# Mutating a Minibinder against a DUF1828 Domain Protein, Round by Round

The target is a DUF1828 domain-containing protein from Veillonella.

Target sequence: MNDIKIELIEKFDRWYEFSIYMRAGDFSGKTNFGIMFSDYEKLICDIEKMYMELEGEFLINYEDSDDYVKARFKKYGHLEISAQLGGSWNENFVRLLMHTDQTMLGIILQQLKQLSR

Starting binder sequence: SAIELAEDFYDSIMKAAQAFKDSGSPEDKKEIKRIARRGYRDFLRQIHENGIELDDEVLDELEEAYKKYRDLDDLEEYADDFYEDMLEILENN

Every structure and every outcome here is computed, not measured: binding is judged in silico, from how a model scores the interface.

## Round 1: R34A and R41M

Tried R34A with R41M; binding to the target drops sharply, per model. Both residues sit on the binder's helix 2. In the starting design, R34 hydrogen-bonds to the backbone of the target's E63, packs on E63 and D64, and pairs with D66. R41 packs on the target's F12 and W15 and pairs with D64. The double mutant has no reliably predicted placement. Losing two positive charges beside acidic residues likely hurts, though the pair can't be split. The starting design remains the running best.

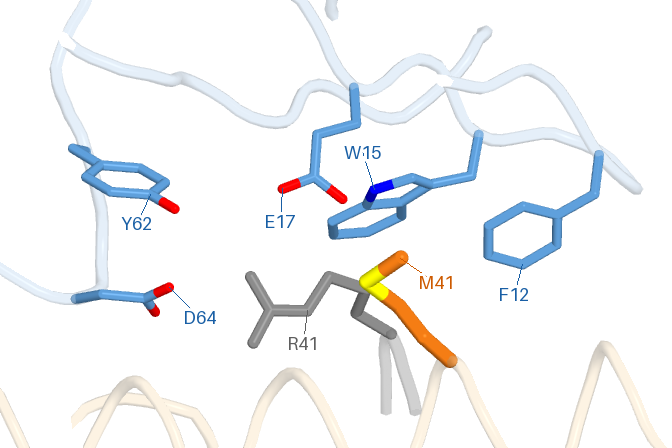
R41M, with the old side chain in gray, the new one in orange and the target's F12, W15, E17, Y62 and D64 in blue. These views use one predicted model apiece and draw its polar contacts as dashes; only those that persist from model to model count as bonds in the text.

## Round 2: R41Y and D60L

The binder is altered by R41Y and D60L. Its predicted grip on the target is thereby kept about as it was, and the running best stays. On helix 2, Y41 still packs on the target's F12 and W15 but gives up the salt bridge with D64. On helix 3, D60 pairs with the target's R14, while L60 packs on it instead. Nearby, the binder's D56 loses its contacts with R14, and R37 gains a salt bridge with the target's E63. Retained aromatic packing may help offset the lost charge pairs.

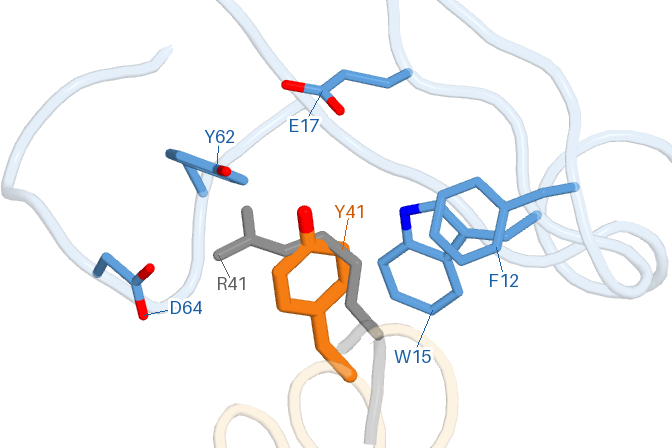
R41Y beside the target's F12, W15, E17, Y62 and D64.

## Round 3: K33R, R41F and I47F

Introducing K33R, R41F and I47F together is predicted to lower binding to the target by a wide margin, so the running best is unchanged. All three sit on helix 2. K33 has no steady contact with the target and I47 only grazes D13, whereas R41 packs on F12 and W15 and pairs with D64. The model can't settle on a pose for the variant. Phenylalanine can't replace arginine's charge, which may contribute, but the mutations aren't separated.

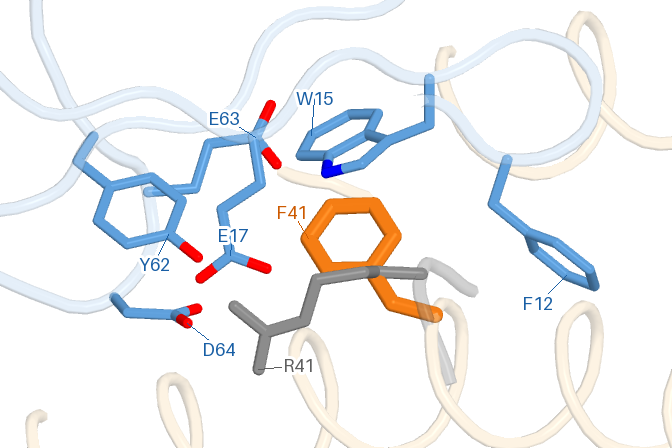
R41F beside the target's F12, W15, E17, Y62, E63 and D64.

## Round 4: R34K

The binder with R34K should bind the target about as avidly as the running best, by the model's reckoning; the running best is kept. R34, on helix 2, contacts the target's E63, D64 and D66. K34 keeps only the salt bridge with D66. Lysine is also positively charged, so the surviving charge pair may be what matters most in this exchange.

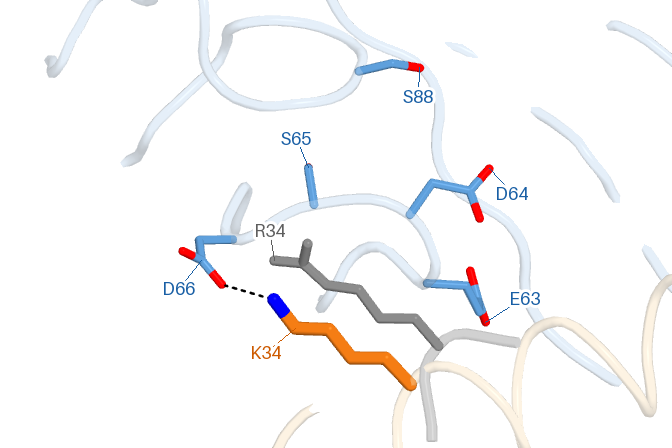
R34K beside the target's E63, D64, S65, D66 and S88.

## Round 5: R38D and Y40R

Model output for R38D with Y40R: severely impaired binding to the target. The running best stands. R38, on helix 2, packs on the target's D64 and forms a salt bridge with it; Y40 makes only slight contact with W15 and M36. No dependable pose emerges for the pair. R38D sets a negative charge where the target is already negative, a likely source of repulsion, but Y40R may share the blame.

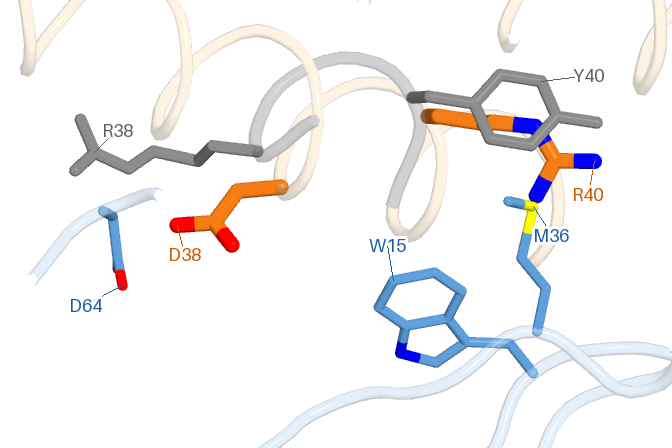
R38D and Y40R beside the target's W15, M36 and D64.

## Round 6: R34Q, E63P and K67R

Tried R34Q, E63P and K67R; binding to the target falls steeply, per model, and the running best holds its place. R34 is the helix 2 residue facing the target's E63, D64 and D66. On helix 3, the binder's E63 pairs with R14, packs on M36 and hydrogen-bonds to S38, while K67 packs on M36 and hydrogen-bonds to S38. The variant's placement is too uncertain to read. Proline tends to disrupt helices and can't form a salt bridge, so E63P is a plausible culprit, not a proven one.

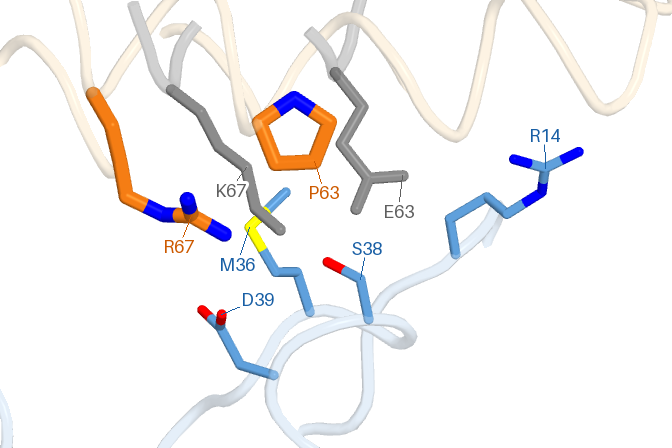
K67R and E63P, laid onto the earlier design's pose, beside the target's R14, M36, S38 and D39.

## Round 7: R41E, L59I and R70H

The binder is altered by R41E, L59I and R70H. Its predicted grip on the target is thereby greatly loosened, and the running best carries on. R41, on helix 2, pairs with the target's D64. On helix 3, L59 packs on R14 and R70 pairs with D39. The new contacts can't be modelled with confidence. R41E swaps a positive charge for a negative one near an acidic residue, which probably counts against it, though the other two mutations may matter too.

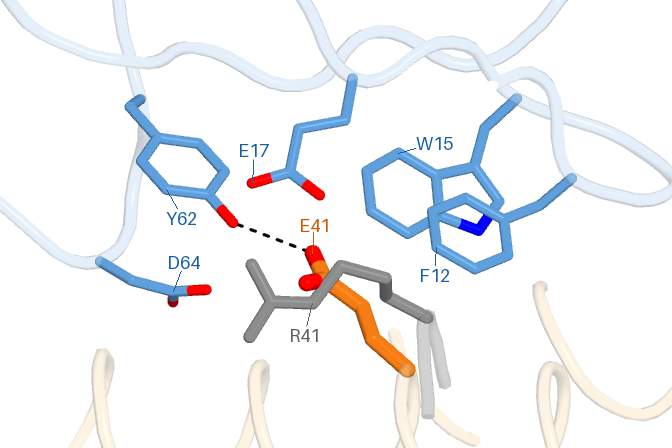
R41E beside the target's F12, W15, E17, Y62 and D64.

## Round 8: D56W

Introducing D56W is predicted to leave binding to the target essentially intact; the running best doesn't change. D56, on helix 3, makes a salt bridge to the target's R14 and a hydrogen bond to it through its own backbone. W56 has only a faint contact with R14. Meanwhile the binder's L59 begins packing on D13, and its E63 on R14. Those neighboring contacts may make up for the lost charge pair.

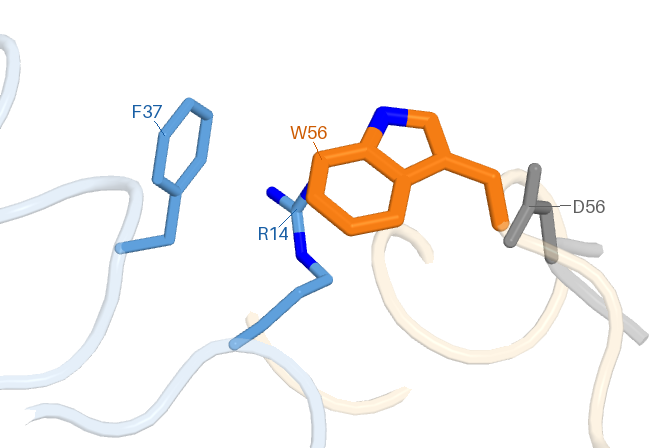
D56W beside the target's R14 and F37.

## Round 9: R45K and E63K

The binder with R45K and E63K should bind the target far less avidly than the running best, which is therefore retained. R45, on helix 2, pairs with the target's E10 and packs on F12. The binder's E63, on helix 3, pairs with R14, packs on M36 and hydrogen-bonds to S38. The variant lacks a credible pose. R45K preserves charge, while E63K sets positive against positive at R14, so the latter looks the likelier problem. This round alone doesn't prove it.

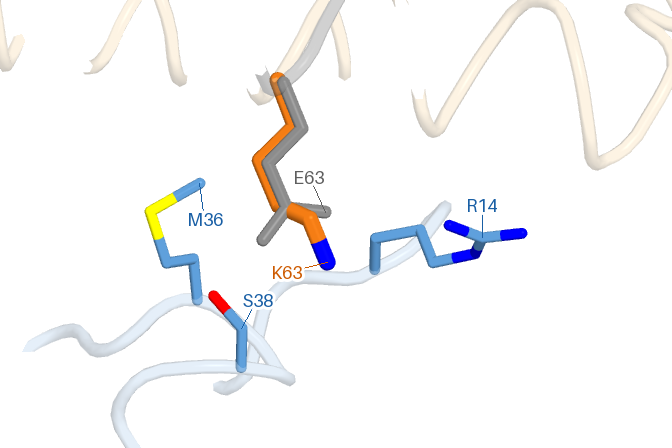
E63K, laid onto the earlier design's pose, beside the target's R14, M36 and S38.

## Round 10: I47L

Model output for I47L: binding to the target is practically unaltered, and the running best stays put. I47, on helix 2, has only a marginal contact with the target's D13, and L47 has no lasting one. Exchanging one aliphatic side chain for another of the same size at the interface's edge plausibly changes little.

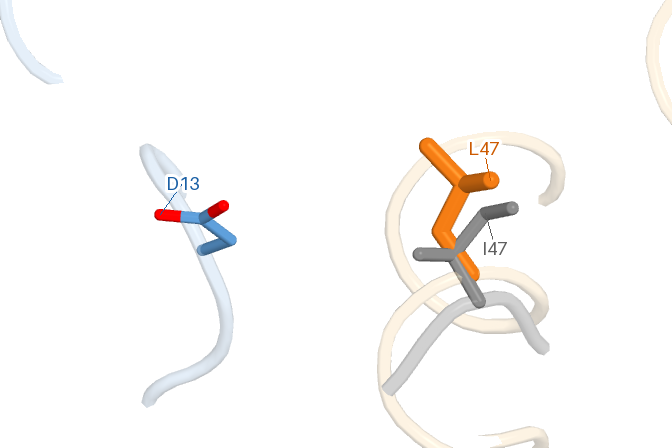
I47L beside the target's D13.

## Round 11: E63L

Tried E63L; binding to the target plunges, per model, and the running best survives. This helix 3 mutation stands alone, so the loss belongs to it. The binder's E63 pairs with the target's R14, packs on M36 and hydrogen-bonds to S38. Leucine can pack, but its side chain can form neither the salt bridge nor the hydrogen bond, which probably explains the drop. The model offers no firm placement for L63.

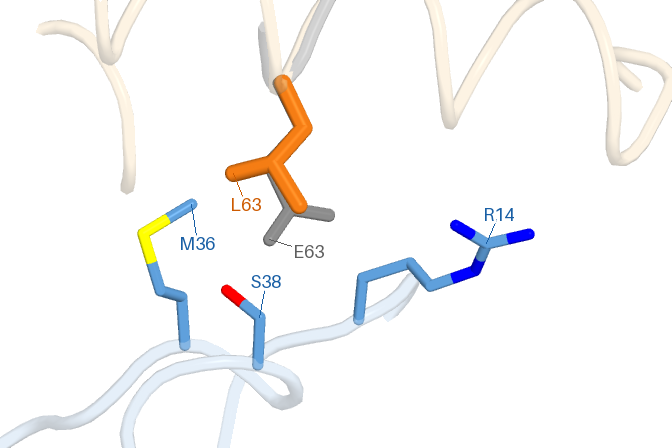
E63L, laid onto the earlier design's pose, beside the target's R14, M36 and S38.

## Round 12: H48Y

The binder is altered by H48Y. Its predicted grip on the target is thereby kept much as it was, leaving the running best in place. H48, on helix 2, packs on the target's F12, and so does Y48. Both side chains are aromatic, which may be why they are interchangeable here.

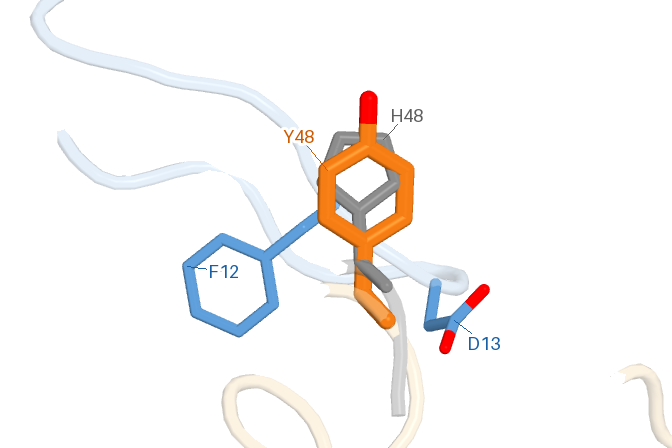
H48Y beside the target's F12 and D13.

## Round 13: R37K and Y78F

Introducing R37K and Y78F is predicted to raise binding to the target, and this design becomes the running best. On helix 2, R37 packs on the target's E63. K37 packs on both W15 and E63, forms a salt bridge with E63, and hydrogen-bonds to the backbone of G34. On helix 4, residue 78 has no steady target contact before or after. R34 also gains a hydrogen bond to the backbone of the target's S65. The richer contacts of K37 may drive the gain, but Y78F isn't tested apart.

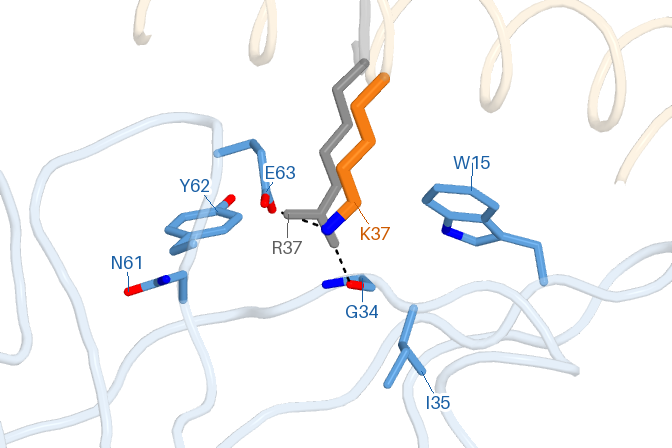
R37K beside the target's W15, G34, I35, N61, Y62 and E63.

## Round 14: R41H, R45K and D55S

The binder with R41H, R45K and D55S should bind the target less avidly than the running best, which is not replaced. On helix 2, H41 still packs on the target's F12 and W15 but loses R41's salt bridges with E17 and D64. K45 keeps the pairing with E10 and the packing on F12, and adds a salt bridge with E17. D55, in a loop, has no steady contact, nor does S55. Histidine's weaker tendency to carry positive charge may explain the drop, though the three mutations arrive together.

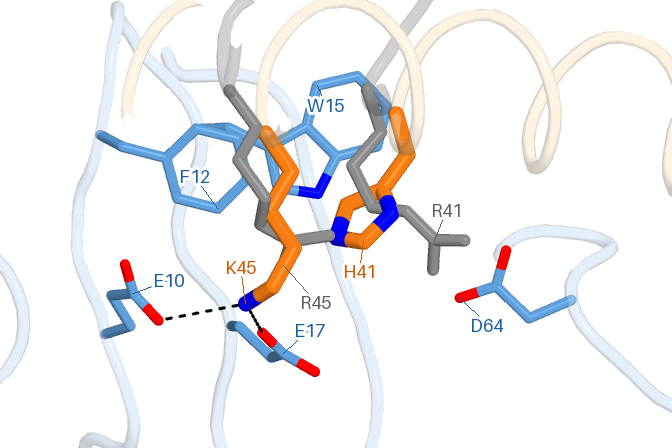
R41H and R45K beside the target's E10, F12, W15, E17 and D64.

## Round 15: D60I

Model output for D60I: improved binding to the target. It becomes the running best, and as a lone mutation it earns the credit. On helix 3, D60 pairs with the target's R14, whereas I60 packs on it. The binder's L59 now packs on D13 and its E63 pairs with R14, while D56 loses its salt bridge with R14 and R41 loses contacts with F12 and E17. Isoleucine may suit the carbon-rich stretch of R14's side chain, but with contacts both won and lost, the reason stays tentative.

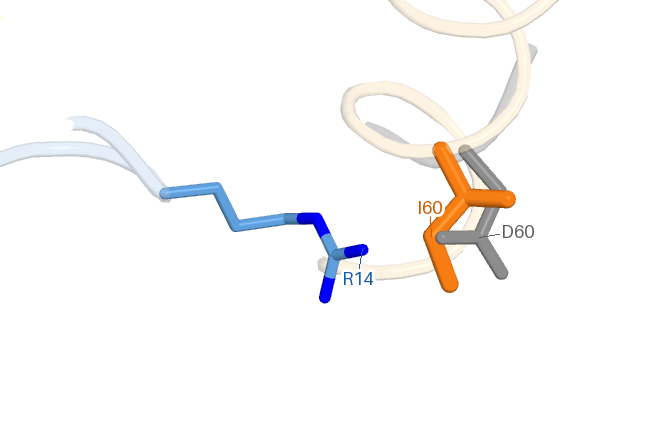
D60I beside the target's R14.

## Round 16: R34Y, R41D and I47Y

Tried R34Y, R41D and I47Y; binding to the target drops heavily, per model, and the running best is untouched. All three are on helix 2. R34 contacts the target's E63, S65 and D66, R41 packs on W15 and E63 and pairs with E63 and D64, and I47 just brushes D13. The triple mutant can't be placed reliably. R41D brings a negative charge to an acidic patch, a likely handicap, but no single mutation can be blamed.

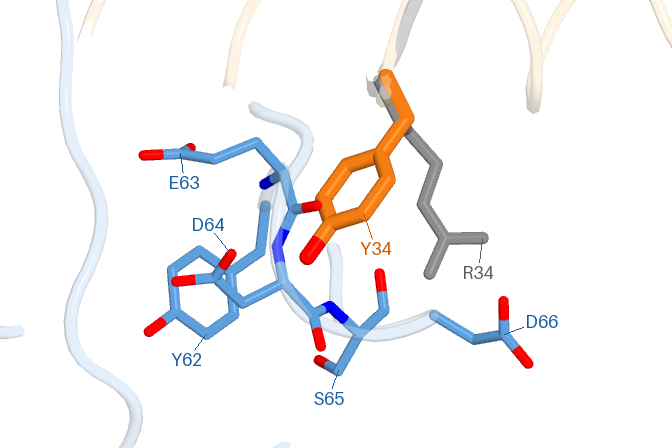
R34Y, laid onto the earlier design's pose, beside the target's Y62, E63, D64, S65 and D66.

## Round 17: R34N, K67H and R70V

The binder is altered by R34N, K67H and R70V. Its predicted grip on the target is thereby tightened, and it becomes the running best. On helix 2, N34 gives up R34's salt bridge with the target's D66, hydrogen-bonds to N61 and still packs on E63. On helix 3, H67 keeps K67's contacts with M36 and S38 and adds a hydrogen bond to D39; V70 loses R70's salt bridge with D39. Y40 now packs on M36. New polar contacts may outweigh the lost charge pairs, but the credit is shared.

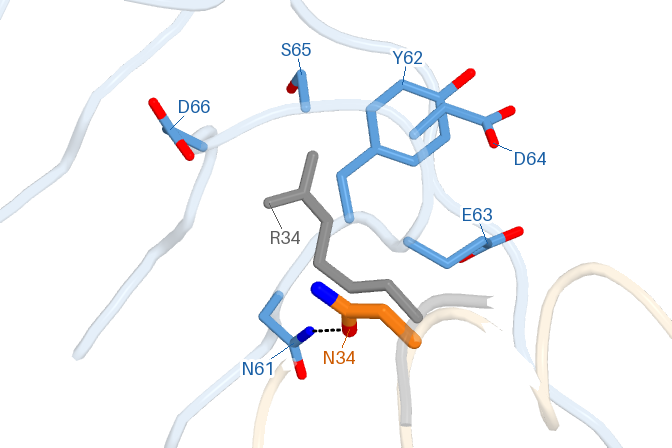
R34N beside the target's N61, Y62, E63, D64, S65 and D66.

## Round 18: R41I, L44S and R45K

Introducing R41I, L44S and R45K is predicted to lower binding to the target drastically, so the running best is kept. On helix 2, R41 packs on the target's W15 and E63 and pairs with E63 and D64, L44 packs on F12 and W15, and R45 pairs with E10 and E17. The model finds no convincing pose. I41 loses a charge and S44 loses greasy bulk, both plausible costs that this round can't rank.

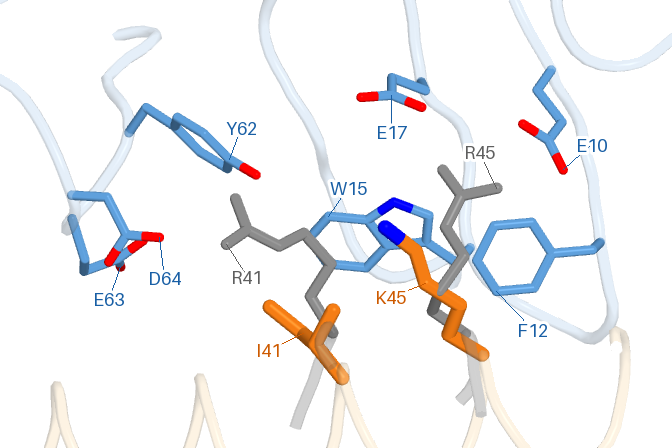
R41I and R45K beside the target's E10, F12, W15, E17, Y62, E63 and D64.

## The Best Design

The overall best is the design from round 17, carrying R34N, R37K, D60I, K67H, R70V and Y78F. Its predicted binding is far better than the starting design's, and its interface is modelled with confidence.

Final binder sequence: SAIELAEDFYDSIMKAAQAFKDSGSPEDKKEIKNIAKRGYRDFLRQIHENGIELDDEVLIELEEAYHKYVDLDDLEEFADDFYEDMLEILENN

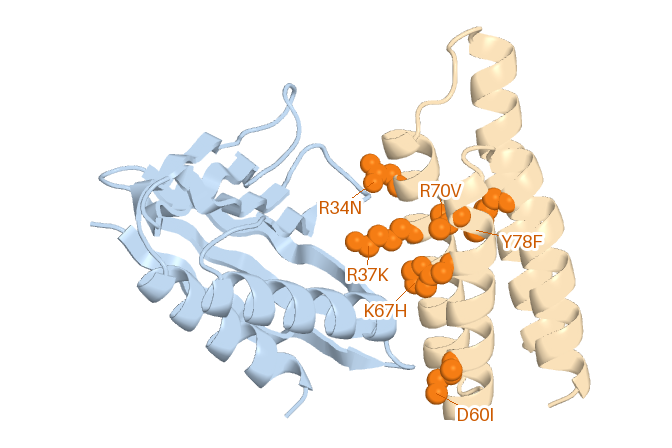
The whole final complex, with the target in pale blue, the binder in pale orange and the side chains that differ from the start as orange spheres.

## What This Target Wants from a Binder

The predictions favor a helix 2 that offers positive charge to the target's acidic residues and packing to F12 and W15. K37, R38, R41 and R45 supply the charge, and L44 and H48 help with the packing. Acidic residues at 38 or 41 appear only in designs that fare badly, always with other mutations. At 41, tyrosine holds level alongside D60L, so arginine isn't strictly required; every other replacement there sits in a losing combination. R45K also appears only in losing combinations, so its own effect is unknown.

Position 34 is more flexible: lysine alone holds level, and asparagine belongs to a winning trio. On helix 3, the clearest advice is to keep the binder's E63, which meets the target's R14, M36 and S38. Leucine alone is very costly there, and lysine and proline fall in losing groups. Beside it, isoleucine at 60 is favored on its own evidence. Histidine at 67 fits near S38 and D39, though its gain is shared with R34N and R70V.

Positions 47, 48 and 56 each tolerate the one mutation tried alone: I47L, H48Y and D56W. They look like places for variation, while E63 looks like the one to protect.